# Side-chain changes in a minibinder against the enamine deaminase RidA

Target (RidA): MRPDSATTLRPATGASKLRFINPPGLYDPRANGYTHVVVAPAQSRTVFVAGQGGENAAGQLVPDFGEQLRQAFTNLRMALAGAGASVHDVAKLTVLVVDHTEQRLALFSQAARSLWPDGAAPACTLIPVPRLALDGMLIEIEATAVVPA

Starting binder (74 residues): SRRERQDRTAARLASEFDQMVTAFRRARREGLGGDPDRMLAEIADDLAQEVFQGKITREQAEALLERRRARLAQ

The predicted pose of the binder on its target:
């Protein structure tokens, strides 16, 4: 059910129309920073964003996982902006983590909750992996976004 | 010092937001769509978190936001 937004007089055009659904019978994923199901509208453009690592502007991978996570989301946001999209247009994330632990899960979940503070976070799969493309790369975030046609 | 760290954070955010806004405006000119109010709201949410965490001051956040608001209004 869509929240009542009668006090928000936004134009219909240009607004994200993704529907975020947590069906009854599944555990509540909001504390973990994601949504079980995201539905795209019938007339939309799909934006495929290549996986973003934690390289800074100089191309360097700082060894701290928390800093790579912050930088990977920054890089994702820059890529989305290049397609005229924002984080609120993201329907699905795939997250690849080297040396995954539940502490790294908690850091990711906190970052996701910060980016989507209203709880409209994308669907998400987190996959522990043995390594990524570069030595020292600890995280990679791939996104599929959906924007109005 | 705390002030020096806050200044470095504000400068990093300014650079990152300028790159985002430049890319977004180019995408719009090329017909890829996009809602500048939604982009500005994303920036505002990010700045609010940076202030809450003490990484920048409210005054720094307001200045960063207003400059991007002006760029997105053009």
């Amino acid at each position: 059910m869509r929240p009542d937004s009668a006090t928000t007089l936004r134009p219909a055009t240009g607004a994200s129309k993704l529907r975020f659904i947590n069906p009854p019978g599944l555990y509540d994923p909001r504390a973990n920073g994601y949504t079980h199901v995201v539905v795209a509208p019938a007339q939309s453009r799909t934006v495929f964003v290549a996986g973003q690592g934690g390289e800074n502007a100089a191309g360097q991978l700082v060894p701290d996982f928390g800093e790579q996570l912050r930088q990977a989301f920054t890089n994702l946001r820059m890529a989305l902006a290049g397609a005229g999209a924002s984080v609120h247009d993201v329907a699905k994330l795939t997250v690849l983590v080297v040396d995954h632990t539940e502490q790294r899960l908690a850091l990711f979940s906190q970052a996701a909750r910060s980016l989507w503070p209203d709880g409209a976070a994308p669907a998400c799969t987190l996959i522990p992996v043995p390594r990524l493309a570069l030595d020292g790369m600890l995280i990679e975030i791939e996104a599929t976004a959906v924007v109005p046609a | 010092s705390r002030r020096e760290r806050q200044d470095r954070t504000a400068a990093r955010l300014a650079s990152e937001f300028d790159q985002m806004v430049t890319a977004f405006r180019r995408a719009r000119r090329e017909g890829l769509g996009g809602d500048p109010d939604r982009m500005l709201a994303e920036i505002a949410d990010d700045l609010a978190q940076e202030v809450f965490q003490g990484k920048i001051t409210r005054e720094q956040a307001e200045a960063l936001l207003e400059r991007r608001r002006a760029r997105l209004a053009q």

The site centres on the RidA helix bearing Arg70, Arg77, Met78 and Ala81. Binder helix 1 lies along it, while helix 2 meets target Arg77 and reaches Val87, His88 and Ser114. All structures and binding effects here are computed predictions, not experimental measurements. Each mutant is made from, and compared with, the incumbent, the best design so far.

## 1. D45N

Binder Asp45, in helix 2, only grazes target His88 and Pro117. Replacing it with its neutral amide leaves predicted affinity about the same, and the incumbent stands. Asn45 rests against Pro117, while binder Arg12 loses its packing with target Arg70. The charge seems to matter little in this background.

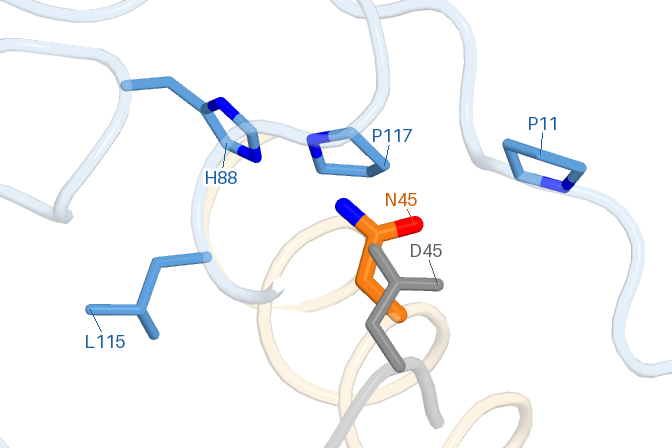
D45N, with the old side chain in gray, the new one in orange and target Pro11, His88, Leu115 and Pro117 in blue. Here and below, any dashes link polar atoms that lie close in one sampled model; the discussion ignores those that don't recur across predictions.

## 2. A23M and E42D

Binder Ala23 (helix 1) touches target Ala81. Binder Glu42 (helix 2) packs against target Arg77 and Val87, salt-bridging the former and hydrogen-bonding to the backbone of the latter. The double mutant scores about level with the incumbent and is set aside. Met23 still touches Ala81. The shorter Asp42 keeps the Val87 bond but trades the salt bridge for hydrogen bonds with target Arg77, Ser86 and His88, so gains and losses may cancel.

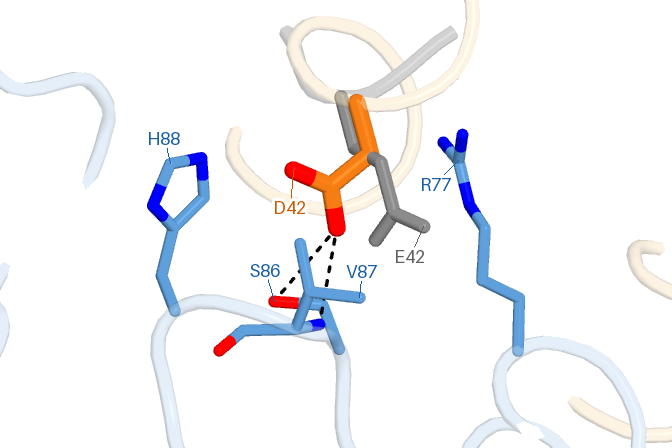
E42D beside target Arg77, Ser86, Val87 and His88.

## 3. M39G and I43D

In binder helix 2, Met39 lies against target Ala81, and Ile43 brushes target Arg77. Predicted affinity decreases sharply, and both mutations are dropped. The mutant cannot be placed on the target with confidence. Flexible glycine and a charge in place of a hydrophobic side chain could each destabilize the helix or its packing, but their effects are not separated.

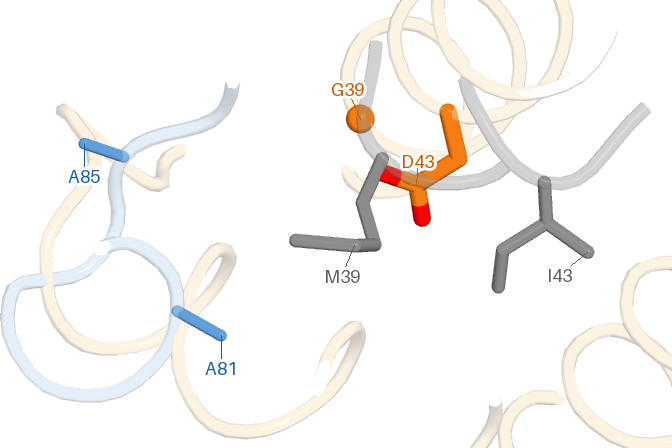
M39G and I43D, overlaid on the incumbent's pose, with target Ala81 and Ala85.

## 4. D46T

Binder Asp46, in helix 2, packs against target Arg77 and forms a salt bridge with it. The threonine mutant is superior by the score and becomes the incumbent. Thr46 hydrogen-bonds to the same arginine. A neutral hydroxyl may suit this spot because it costs less to withdraw from water than a carboxylate.

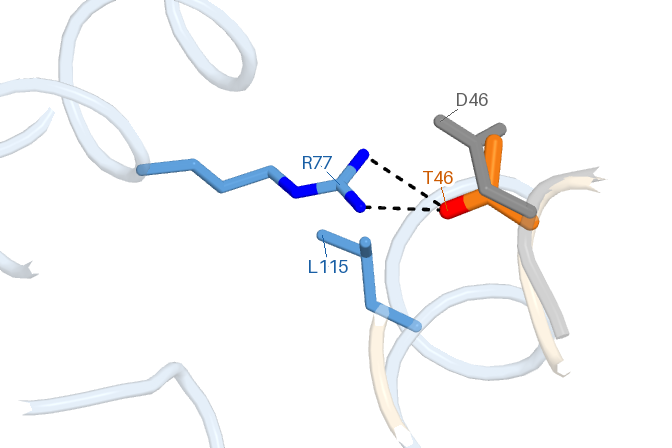
D46T with target Arg77 and Leu115.

## 5. D45N

With Thr46 in place, binder Asp45 forms a salt bridge with target Arg10 and leans on Pro117. Mutation to asparagine increases predicted affinity and is carried forward. Asn45 keeps only the Pro117 contact, and binder Asp37 and Arg38 lose interactions with target Thr13 and the His88 backbone, respectively. These contacts do not explain the gain, but the contrast with mutant 1 suggests that it depends on the neighbouring D46T.

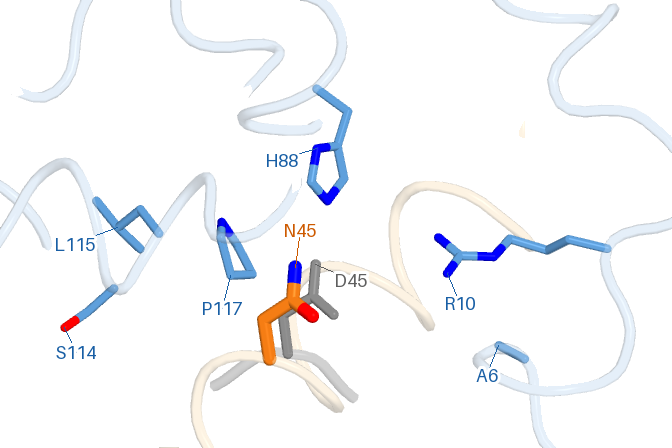
D45N among target Arg10, His88, Ser114, Leu115 and Pro117.

## 6. E62S

Binder Glu62, in helix 3, has no persistent contact with RidA. Serine is expected to leave affinity essentially unchanged and is not adopted. It finds no partner either, which probably accounts for the indifference.

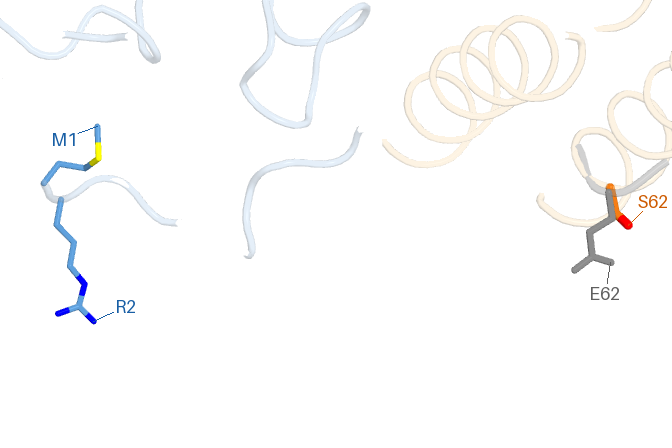
E62S with target Met1 and Arg2.

## 7. R69E

This mutation reverses the charge of binder Arg69, another helix 3 residue without a stable target contact. The mutant scores below the incumbent and is discarded. Glu69 gains a salt bridge with target Arg10, and binder Arg38 meets target Gly14, so the contacts offer no explanation. The reversal may upset charge interactions within the binder.

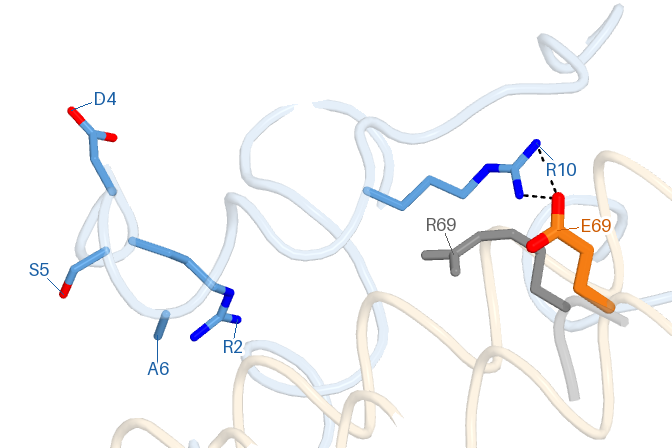
R69E with target Arg2, Asp4, Ser5, Ala6 and Arg10.

## 8. D35N

Binder Asp35, in the loop before helix 2, skims target Gly84. Predicted affinity holds steady with asparagine, and the incumbent is retained. Asn35 makes only glancing contact with target Gly14 and Gly84, consistent with a peripheral position.

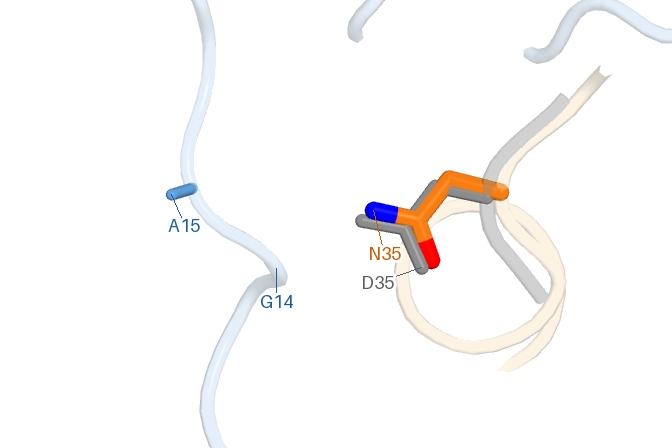
D35N with target Gly14 and Ala15.

## 9. N45L

Binder Asn45, which sits against target Pro117, gives way to a hydrophobic residue of similar shape. The change is expected to reduce affinity, so asparagine stays. Leu45 still touches Pro117; elsewhere, binder Glu16 gains contact with target Met78, and binder Met39 parts from target Ser86. Touching the proline appears insufficient, and a polar amide may better suit this position.

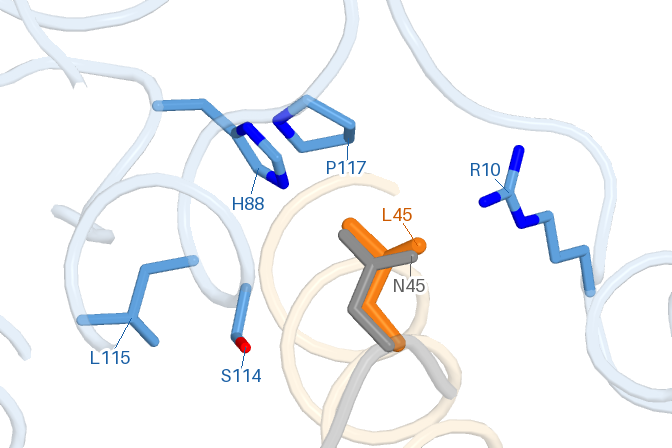
N45L among target Arg10, His88, Ser114, Leu115 and Pro117.

## 10. D35R

Binder Asp35, in marginal contact with target Gly84, is exchanged for a long, positive side chain. The mutant scores on a par with the incumbent and is not kept. Arg35 has no lasting target contact. Negative, neutral and positive residues fare alike, suggesting that charge at this loop position is unimportant.

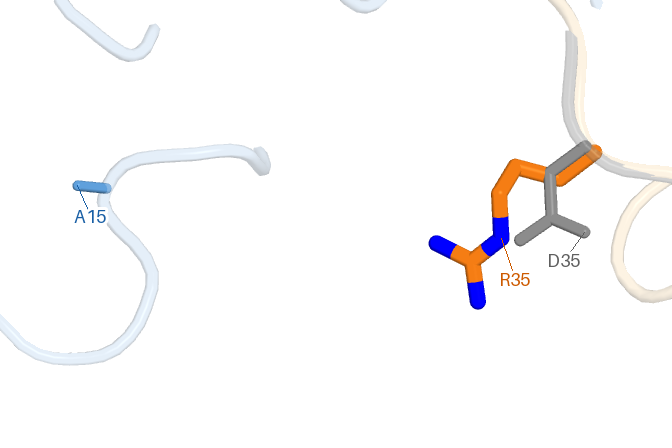
D35R with target Ala15.

## 11. F24V

Binder Phe24, in helix 1, lies over target Gly84 and shares a backbone hydrogen bond with Ala81. Valine is inferior by the score and is rejected. Val24 touches Ala81 but keeps neither original interaction, and binder Ala27, Arg38 and Met39 lose their packing with target Ala83, His88 and Ala81, respectively. The broad ring probably covers the glycine and seats both helices in a way that a small, branched residue cannot.

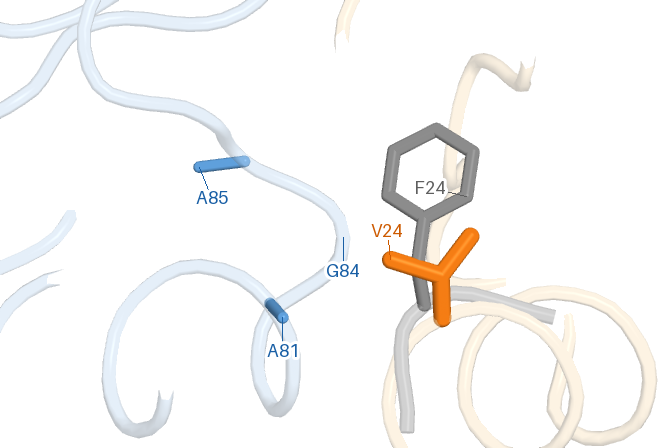
F24V beside target Ala81, Gly84 and Ala85.

## 12. Q49M

Binder Gln49, in helix 2, rests on target Ser114. Methionine makes no appreciable difference to predicted affinity, and glutamine remains. Met49 keeps the same contact, which apparently does not require an amide.

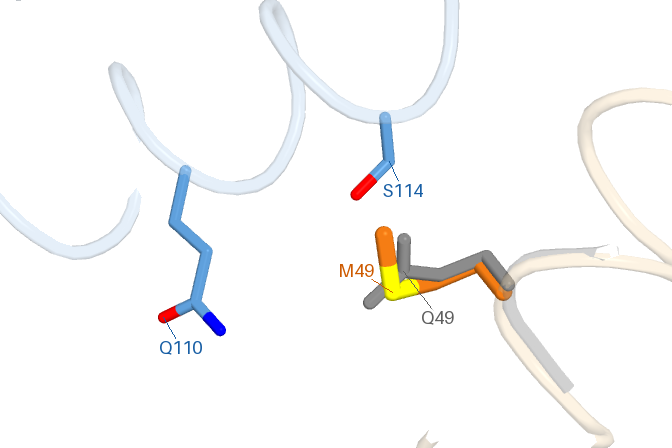
Q49M with target Gln110 and Ser114.

## 13. R12G and L40W

Binder Arg12 (helix 1) packs against target Arg70 despite their like charges, whereas binder Leu40 (helix 2) has no regular target partner. Predicted affinity decreases, and neither mutation is kept. Neither new residue engages RidA steadily, and binder Glu16 loses contact with target Thr74. Lost packing and helix stability could outweigh any relief from repulsion, although the bulky tryptophan could also be responsible.

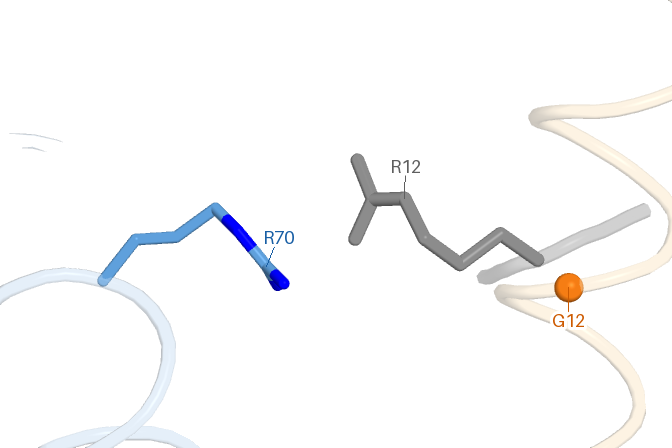
R12G with target Arg70.

## 14. A23L and A41S

Binder Ala23 (helix 1) contacts target Ala81, and binder Ala41 (helix 2) scarcely reaches target His88. Together the mutations are expected to enhance affinity, and both enter the incumbent. Leu23 spans target Met78 and Ala81, while Ser41 hydrogen-bonds to His88 and touches target Thr13. Binder Glu16 and Arg38 also pick up target Met78 and Gly14, respectively. Wider hydrophobic coverage and the new hydrogen bond are both plausible causes, and neither mutation can be credited alone.

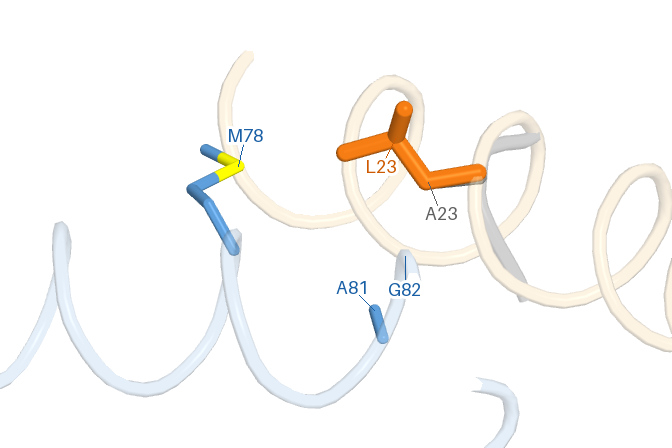
A23L beside target Met78, Ala81 and Gly82.

## 15. L40F

In this incumbent, binder Leu40 lies against target Pro11. The phenylalanine mutant scores much the same and is passed over. Phe40 holds no consistent contact, and binder Arg38 and Ala44 separate from target Gly14 and Pro11, respectively. These contacts with the target's N-terminal loop therefore seem to contribute little.

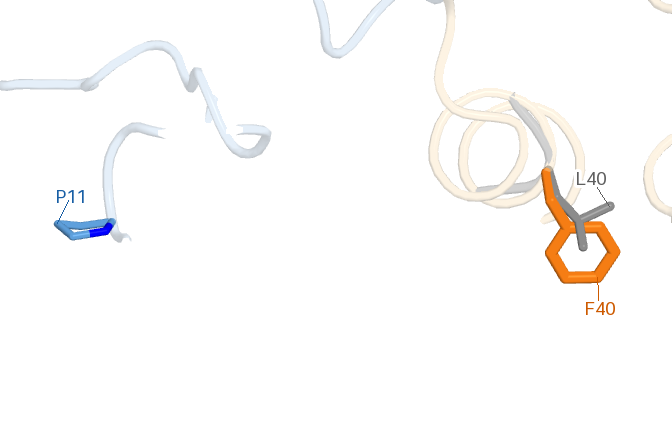
L40F with target Pro11.

## 16. D37S

Binder Asp37, early in helix 2, lightly touches target Ala12 and Gly14. Predicted affinity is about equal with serine, leaving the incumbent in place. Ser37 grazes the same residues, so the carboxylate looks dispensable.

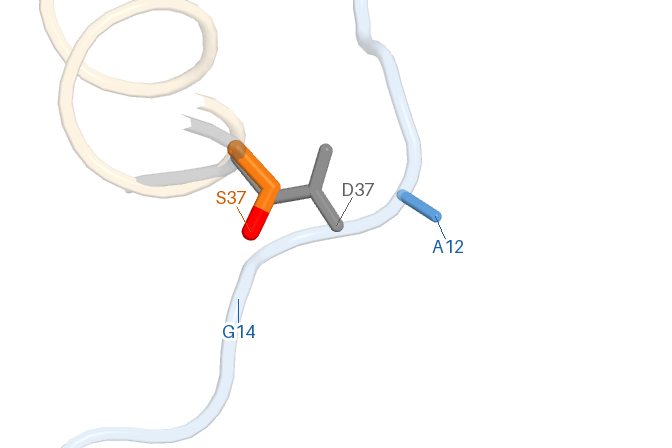
D37S with target Ala12 and Gly14.

## Final design

The best design carries A23L, A41S, D45N and D46T. It scores far above the starting binder, and its interface is predicted with confidence.

Final sequence: SRRERQDRTAARLASEFDQMVTLFRRARREGLGGDPDRMLSEIANTLAQEVFQGKITREQAEALLERRRARLAQ

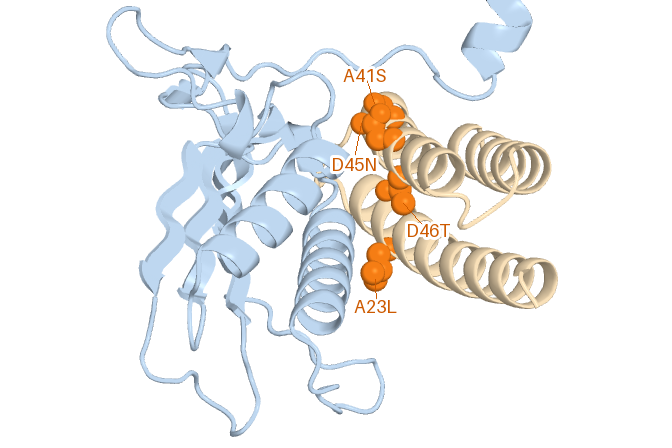
The final complex, with RidA in pale blue, the binder in pale orange and the side chains that differ from the start as orange spheres.

## What the predictions favor against RidA

On binder helix 1, the predictions favor a hydrophobic face over the target stretch from Met78 to Gly84: Met20, Leu23 and a large ring at position 24. Binder Glu16 adds a salt bridge to target Arg70, although neither it nor Met20 is varied here.

On helix 2, they favor mostly polar side chains. Binder Glu42 and the neutral Thr46 engage target Arg77, and with that threonine present, an amide at binder position 45 suits target Pro117 better than an acid or leucine. Binder Ser41, tested only alongside Leu23, offers a small hydroxyl to target His88.

Binder positions 35, 37, 49 and 62 tolerate the substitutions tried. The predictions argue against shrinking binder Phe24 to valine, placing leucine at 45 or reversing the charge at 69, even for a new salt bridge. They also disfavor both pairs that put glycine into a helix, R12G with L40W and, most strongly, M39G with I43D.